A nanobody on LptC: reading an interface residue by residue

We begin with a nanobody and the pose in which it is modelled against its target, LptC, the periplasmic protein of the lipopolysaccharide export machinery, here from Bacteroidota. Every structure and every outcome I describe is a computed prediction, and none has been checked at the bench. Residues are numbered sequentially along each chain, so the nanobody numbers follow no antibody scheme.

The target chain is this: MISRTIKLHKILAAMLLGCFFVLSCENDMAEVQNLSQKSIGAEEGKDIESYLSQEGKVKAKLTAPLMLRYQRDSPRVEFPKTLRVDFYNDSTKVESKLFAKYGRYMENENKVFLRDSVIVFNMTGDTLLSNELYWDQLKAKFYTDKNVIIRKPDQKVYGTGLEADQDFKNITIRKVHDSYLDIPDSSFIGE

The starting nanobody is this: QVQLQESGGGLVQAGGSLRLSCAASGGTSDLSIMAWFRQAPGKAREFAAGIYLRVGITDYEDSVKGRFTISRDNAKNTMYLQMNSLKPEDTAVYYCAAIENFGSYWDTHPEDYAYWGKGTQVTVSS

Predicted structure:
């Protein structure tokens, strides 16, 4: 029911502002009495911009077209329609950027789970690719147990399992795989 | 679903240029990578160039770096391959390909790509 009416609110915001809440064919009293996860689950934020600061300095800026904050049943924040993060150095300049199709922040863990085509890159073009990544905000680290690709100007490394600093200065790969196209193992010292 | 259509192939003299186009249609909003693969006569289909759509990062096979440039026009849902300084070794069928999520094998491996065009012939004569 609600999923089918979602297409209606895509039509024209001005004309449809009020008619979504009550009526459509199944909007008798049911929408008020819908105690499912939808009615109690999430506060929405649209086109959000959020900052992480530590010790009086901005360390990251997160932007996303949609944020859902769940207050009950595992309190969390989700970004189901992509998210982007800018990471700042101590001079408050962007040193790296992150993109993912989905992110989840569990409020009591200070960690962001990221999935579906995760890309992190710095301003010199060093790039980390994975389908899943954890961002530990307190330690300023990325880690995953999944496959990763690390791209640098003159090498490309395929691996499984990674821990990396946010600034890409220290990167550890647990298992390095054969680089089929580009890089022999002689130029990389990962694990 | 997602459909890809190449154009712009043809016959060109060595040293010349061509621009390939790949028009994408259907449910394209979830695509993460678009790429060009090429298949020379008697050879396997091989990665030539790719673009990570959401961030604009590009990747090139070594033999085409500096000569080929991949780009995308998001308003037209069209990817381009500008091919300059063409060599006879560039003679191949060029295929447009796309993928929604990163594959299990590697982003330059053809088995990771879910959507394919029919190809366009590029022939570079001496």
């Amino acid at each position: 029911m609600i999923s089918r009416t979602i297409k209606l609110h895509k039509i024209l915001a001005a004309m449809l502002l009020g008619c979504f809440f009550v009526l459509s064919c199944e909007n008798d009293m049911a929408e008020v009495q819908n105690l499912s996860q939808k009615s109690i689950g999430a506060e929405e934020g649209k086109d959000i911009e959020s900052y992480l600061s530590q010790e009086g300095k901005v360390k990251a800026k997160l932007t996303a077209p949609l944020m859902l904050r769940y207050q009950r049943d595992s309190p969390r924040v989700e970004f189901p329609k992509t998210l982007r993060v800018d990471f700042y150095n101590d001079s408050t300049k962007v040193e790296s950027k992150l993109f993912a199709k989905y992110g989840r922040y569990m409020e009591n863990e200070n960690k962001v789970f990221l999935r579906d085509s995760v890309i992190v890159f710095n301003m010199t073009g060093d790039t980390l690719l994975s389908n899943e990544l954890y961002w530990d905000q307190l330690k300023a680290k990325f880690y995953t147990d999944k496959n990763v690709i690390i791209r640098k100007p003159d090498q490309k490394v395929y691996g499984t399992g990674l821990e990396a600093d946010q600034d890409f200065k220290n990167i550890t790969i647990r298992k390095v795989h054969d680089s089929y196209l580009d890089i022999p193992d002689s130029s990389f010292i990962g694990e | 679903q997602v459909q890809l259509q190449e154009s712009g192939g043809g016959l060109v003299q060595a040293g010349g240029s061509l621009r390939l186009s790949c028009a994408a249609s259907g449910g394209t909003s979830d695509l993460s990578i678009m790429a060009w693969f090429r298949q020379a006569p008697g050879k396997a289909r091989e990665f030539a160039a790719g673009i990570y759509l959401r961030v604009g990062i590009t990747d090139y096979e070594d033999s085409v770096k500096g000569r080929f440039t991949i780009s995308r026009d998001n308003a037209k849902n069209t990817m381009y391959l500008q091919m300059n300084s063409l060599k006879p070794e560039d003679t191949a069928v060029y295929y447009c390909a796309a993928i929604e999520n990163f594959g299990s094998y590697w982003d330059t491996h053809p088995e990771d790509y879910a959507y394919w065009g029919k190809g366009t012939q590029v022939t570079v004569s001496s």

The nanobody sits across a group of strands on the target, and all three of its binding loops take part. The surface it meets has two characters. One is greasy: the target's F99, I119, F121, L129 and I149. The other is basic: the target's R84, K101, R151 and K156. In the second loop, the binder's Y52 lies against I119 and L129, V55 against F99, I119 and F121, and I57 against F121. R54 rests on F99 and hydrogen-bonds to R84 through its backbone, while D59 forms salt bridges with R151 and K156. In the third loop, F102 covers S117, I119 and L129, W106 sits against I149, Y158 and H177, and D107 pairs with K156. The backbones of D30 and E100 and the side chains of S32 and N101 all reach the target's K101. This design is our first baseline.

The first mutant carries one replacement in the third loop, S104G. It is predicted to diminish binding severely, so the baseline stays. In the baseline, S104 makes only a slight contact with the target's N147, and with G104 the model finds no dependable placement for the nanobody. So little contact cannot account for so large a drop. Glycine is the most flexible residue, and a looser loop may be the reason.

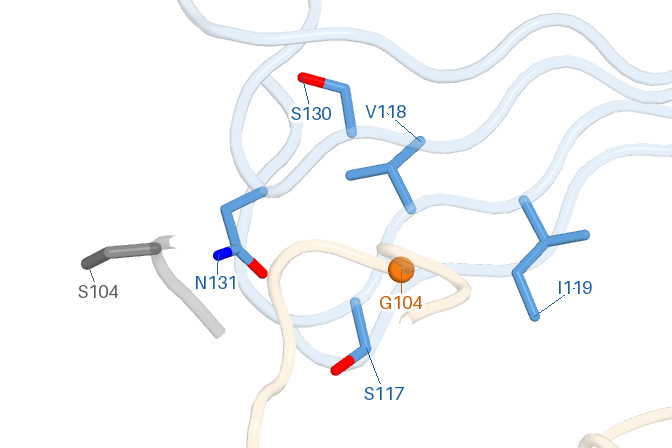
Close-up of S104G, the variant laid onto the earlier design's pose, with the old side chain gray, the new one orange and the target's S117, V118, I119, S130 and N131 blue. Here and below, any dashes link polar atoms that lie close in one sampled model; the text follows the consensus of the predictions, so the two can differ.

The next mutant pairs L31F in the first loop with D59Q in the second. The modelled interaction is about as strong as before, and the baseline is kept. Position 31 has no steady contact with the target in either form. D59 gives up its salt bridges with the target's R151 and K156, but Q59 still lies along R151 and hydrogen-bonds to it. Y52 also loses its contact with I119. A neutral side chain that can still reach R151 seems to be an adequate substitute for the charge here.

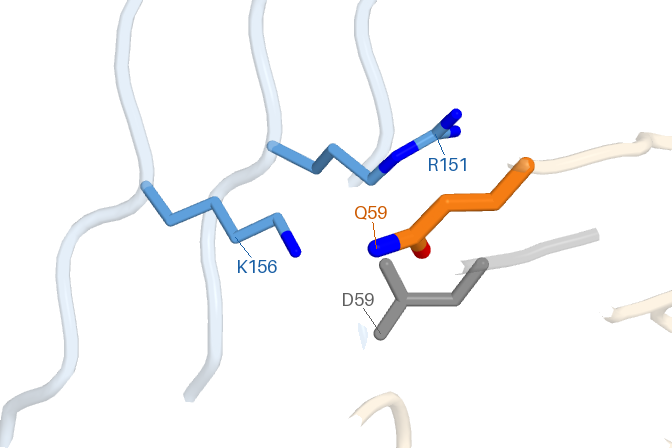
Close-up of D59Q, with the target's R151 and K156.

Now a single replacement at the large aromatic of the third loop: W106A. The modelled interface deteriorates drastically, and the baseline does not change. W106 covers the target's I149, Y158 and H177; with A106 no reliable pose emerges. Alanine has almost no surface to offer in place of the indole, which probably leaves this patch uncovered.

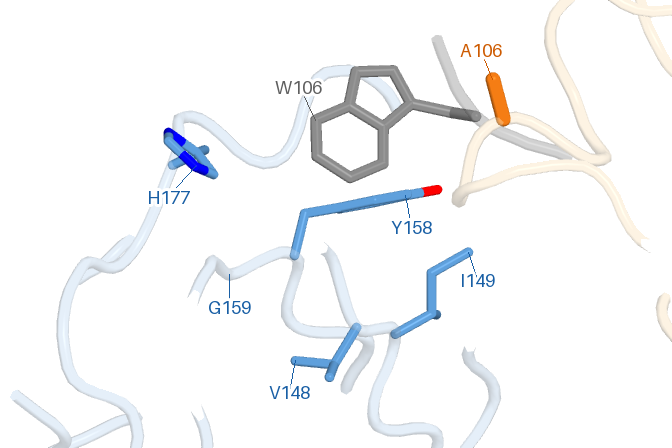
Close-up of W106A, the variant laid onto the earlier design's pose, with the target's V148, I149, Y158, G159 and H177.

N101E also stands alone, and it puts a negative charge where the binder faces the target's K101. This mutant is expected to be a weaker binder, and the baseline holds. N101 hydrogen-bonds to K101, whereas the model gives no trustworthy position for E101. Opposite charges attract, so one might expect glutamate to suit a lysine. The contacts do not explain why it fails to help.

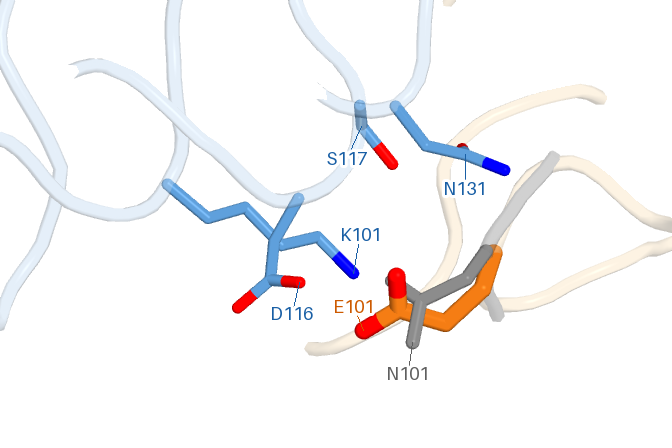
Close-up of N101E, with the target's K101, D116, S117 and N131.

Two second-loop replacements come next, R54Q and I57R. Together they leave predicted binding essentially unchanged, and neither is carried forward. Q54 keeps the backbone hydrogen bond to the target's R84 and the contact with F99, and its side chain adds another hydrogen bond to R84. R57 still lies against F121, and its side chain hydrogen-bonds to the backbone of G125. Elsewhere, K65 gains a bond to the backbone of P153, and D107 a salt bridge with R151, while D59 loses its pairing with K156. The gains and losses may simply offset each other.

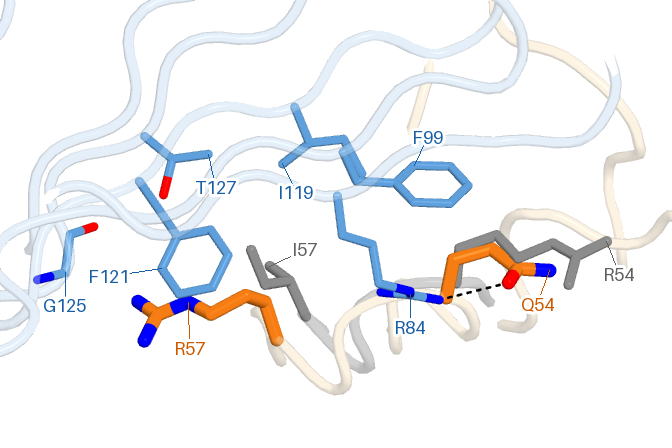
Close-up of R54Q and I57R, with the target's R84, F99, I119, F121, G125 and T127.

The following mutant combines I33Q in the first loop with R54N in the second. It is predicted to boost binding, and both replacements pass into the new baseline. Position 33 has no steady contact before or after. N54 retains what R54 had, the backbone hydrogen bond to the target's R84 and the contact with F99. One plausible benefit is that asparagine no longer holds a positive charge close to the positive R84. Since the two changes arrive together, neither can claim the gain.

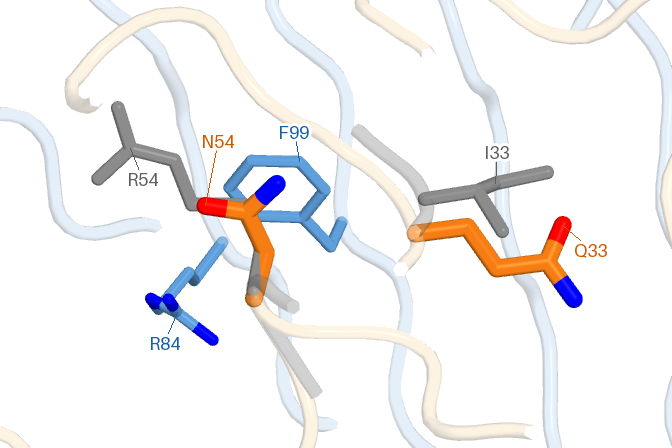
Close-up of R54N and I33Q, with the target's R84 and F99.

From this baseline, position 54 changes again in N54Y, alongside Y113S near the end of the third loop. The mutant is expected to be a weaker binder, so N54 and Y113 remain. Y54 keeps the bond to the target's R84 and the contact with F99, and even adds one with K101. Yet the whole pose shifts: S32 loses its hydrogen bond to S117, the backbone of F102 its bond to N131, and W106 its contact with I149. Tyrosine's bulk may push the loop out of place, though Y113S, which has no steady contact in either form, cannot be ruled out.

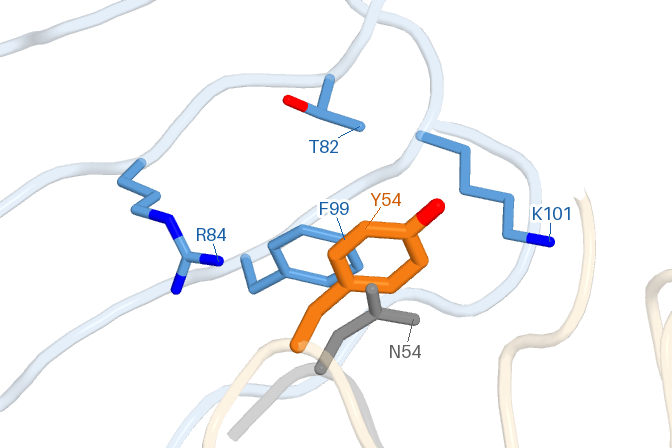
Close-up of N54Y, with the target's T82, R84, F99 and K101.

F102G is a single replacement at the other third-loop aromatic. The modelled interaction gets far weaker, and the baseline stands. F102 covers the target's S117, I119 and L129, and its backbone hydrogen-bonds to S117 and N131. With G102, the nanobody has no convincing placement. The simplest reading is that glycine removes the whole greasy side chain from a greasy patch.

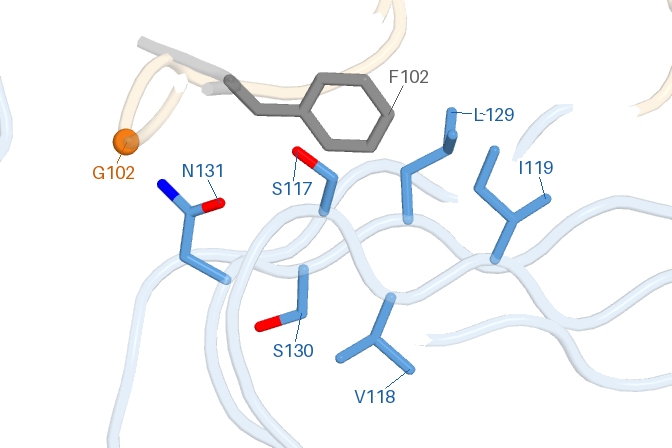
Close-up of F102G, the variant laid onto the earlier design's pose, with the target's S117, V118, I119, L129, S130 and N131.

I57T and D107Y are tried together, one in the second loop and one in the third. Binding is predicted to diminish sharply, and the baseline is retained. I57 rests on the target's F121, while D107 has a salt bridge with K156 and a hydrogen bond to Y158. Neither T57 nor Y107 is placed with any confidence. Tyrosine cannot supply aspartate's negative charge to the basic K156, which may contribute, but the pairing leaves the blame undivided.

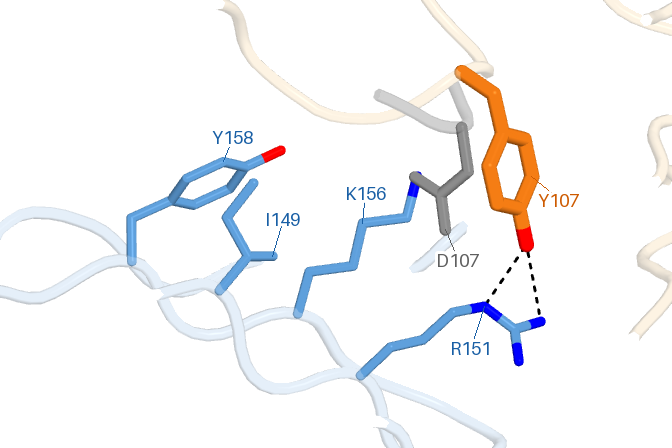
Close-up of D107Y, with the target's I149, R151, K156 and Y158.

D59S and F102L form the next pair. The modelled interface deteriorates markedly, and the baseline is untouched. S59 only grazes the target's R151 and K156, where D59 had salt bridges with both. L102 keeps its backbone bonds to S117 and N131 and its contact with S117, but no longer covers I119 and L129, and the pose moves. Both new side chains are smaller than the old ones, and the lost coverage probably matters, though we cannot say which change costs more.

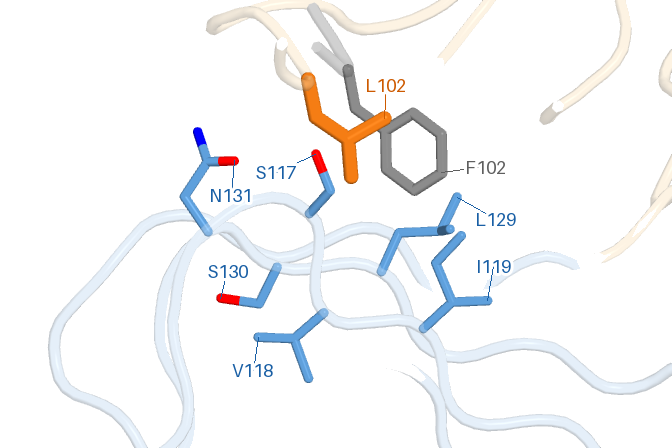
Close-up of F102L, with the target's S117, V118, I119, L129, S130 and N131.

V55I, which adds a single methylene group, is joined by H109N. This mutant is expected to be a much weaker binder, and the baseline remains. V55 nestles against the target's F99, I119 and F121, while H109 has no steady contact. With both changed, the model commits to no pose. There may be no room for the extra bulk of isoleucine, but H109N travels with it, so the cause stays open.

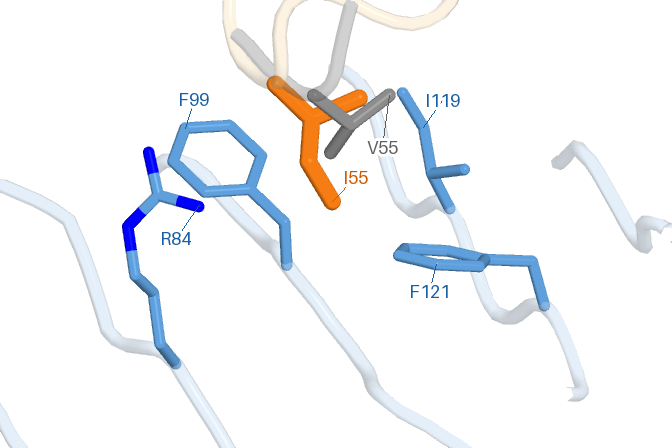
Close-up of V55I, with the target's R84, F99, I119 and F121.

Neighbouring third-loop residues change in Y105F and W106L. Binding is predicted to diminish heavily, and the baseline is kept. Y105 touches the target's P184, and W106 covers L129, S130 and I149; neither replacement has a dependable position. Leucine is greasy but lacks an aromatic ring, which may be what position 106 misses, though Y105F could share the fault.

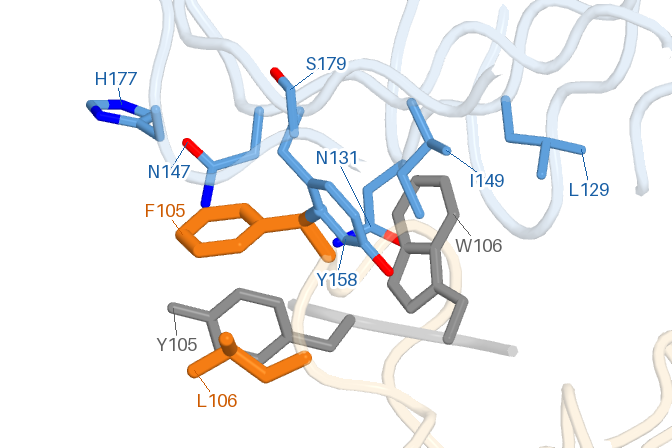
Close-up of Y105F and W106L, with the target's L129, N131, N147, I149, Y158, H177 and S179.

Positions 59 and 104 both return in the mutant with D59L and S104P. The modelled interface improves, and both replacements join the baseline. L59 gives up the salt bridges but still lies against the target's R151, and P104 has no steady contact. Elsewhere, the F102 backbone loses its bond to N131, and D107 its salt bridge with K156. So the gain comes despite fewer polar links. Leucine, unlike the short serine, is large enough to keep covering R151, which may help; the share due to P104 is unknown.

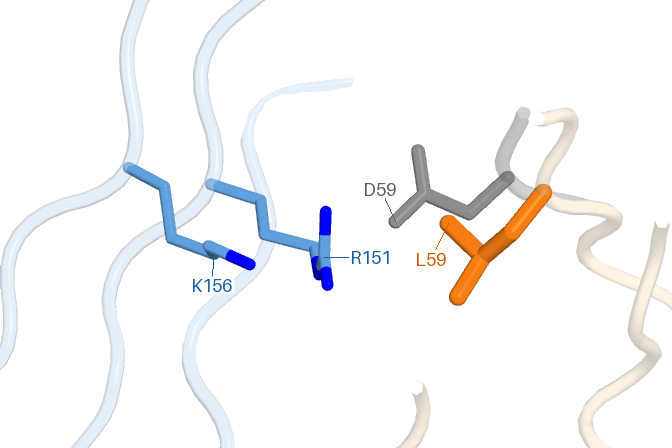
Close-up of D59L, with the target's R151 and K156.

W106F, a single replacement, exchanges one aromatic for a smaller one. The modelled interaction gets stronger, and F106 enters the baseline. It touches the same residues as W106 did: the target's L129, S130, N147, V148, I149 and Y158. The F102 backbone regains its bond to N131, while the E100 backbone loses one to S117 and F102 gives up contacts with S130 and N131. Phenylalanine seems to keep the aromatic coverage with less bulk.

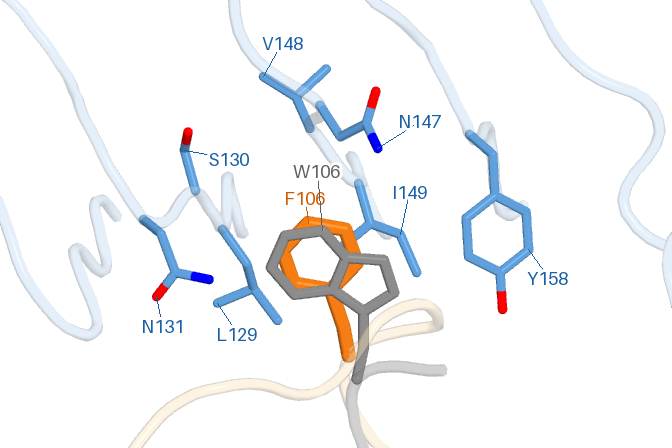
Close-up of W106F, with the target's L129, S130, N131, N147, V148, I149 and Y158.

Y52L and Y105N now remove two tyrosines at once. The mutant is predicted to bind far more weakly, and the baseline stays. L52 keeps the target's I119 but loses L129. Y105 has only a faint contact with L181, and N105 an equally faint one with I149. S32 gains a hydrogen bond to K101, but F106 loses Y158. Leucine's smaller surface may explain part of the drop, although Y105N is not separated from it.

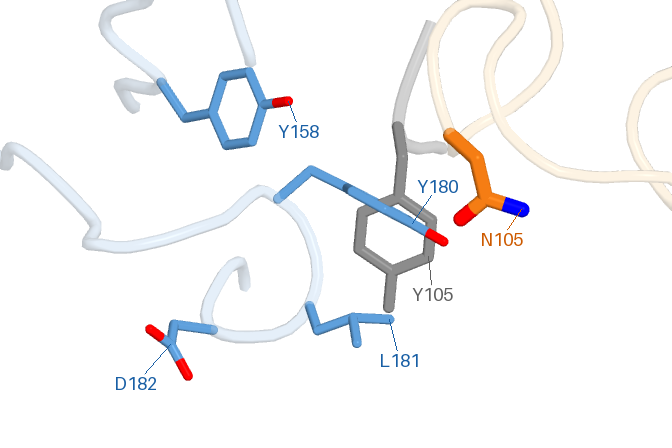
Close-up of Y105N, with the target's Y158, Y180, L181 and D182.

D30Q and E111Q each exchange an acid for its neutral relative or near relative. Predicted binding holds level, and the baseline is not replaced. The hydrogen bond from position 30 to the target's K101 comes from the backbone, so it survives the change of side chain. Position 111 has no steady contact either way.

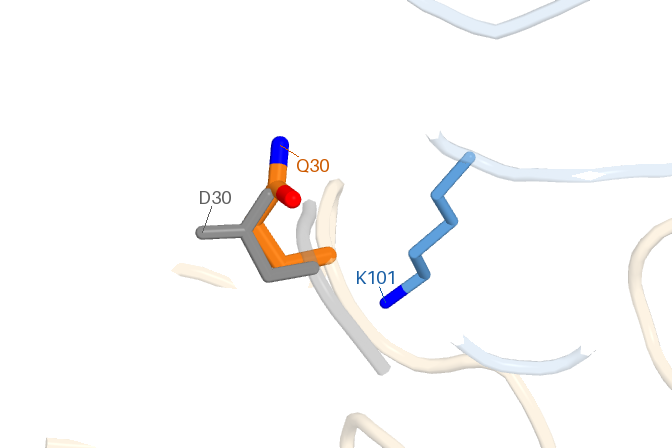
Close-up of D30Q, with the target's K101.

That leaves the baseline with F106 as the best design overall. Relative to the start it carries I33Q, R54N, D59L, S104P and W106F, and it is predicted to be a far stronger binder, with a confidently modelled interface.

The final nanobody is this: QVQLQESGGGLVQAGGSLRLSCAASGGTSDLSQMAWFRQAPGKAREFAAGIYLNVGITLYEDSVKGRFTISRDNAKNTMYLQMNSLKPEDTAVYYCAAIENFGPYFDTHPEDYAYWGKGTQVTVSS

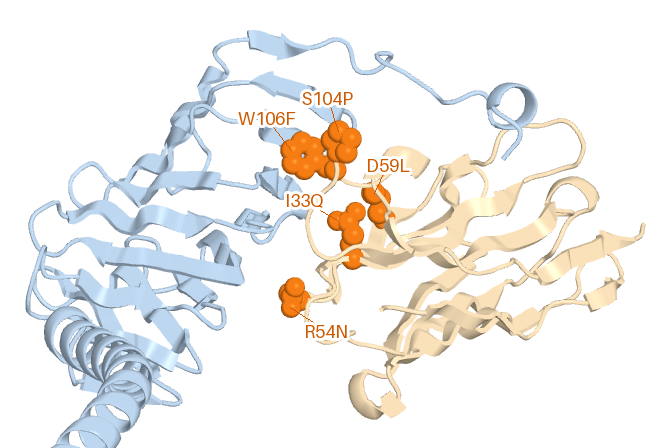
The whole final complex, target pale blue and binder pale orange, with the side chains that differ from the start shown as orange spheres.

So what does this target want from a binder? The predictions favor greasy side chains over its greasy strands. Position 102 calls for phenylalanine: glycine alone is very costly, and leucine fares badly in company with D59S. Position 106 needs an aromatic, with phenylalanine preferred to tryptophan and alanine a poor choice. Y52 and V55 look worth keeping, though their replacements were tested only in pairs. At 57, isoleucine suits the target's F121; arginine is tolerated alongside R54Q, while threonine appears only in a failing pair.

Around the basic residues, charge matters less than one might guess. Position 59 seems to want a side chain long enough to lie along the target's R151, and leucine or glutamine can do that without a salt bridge. D107 is still best left acidic, since it pairs with R151 in the final model, though the evidence against tyrosine is shared with I57T. Near R84, a small neutral asparagine at 54 looks better than bulky tyrosine, again with partners involved. N101 should stay, as glutamate weakens the prediction despite facing a lysine. At 104, avoid glycine; proline is acceptable and may help to hold the loop.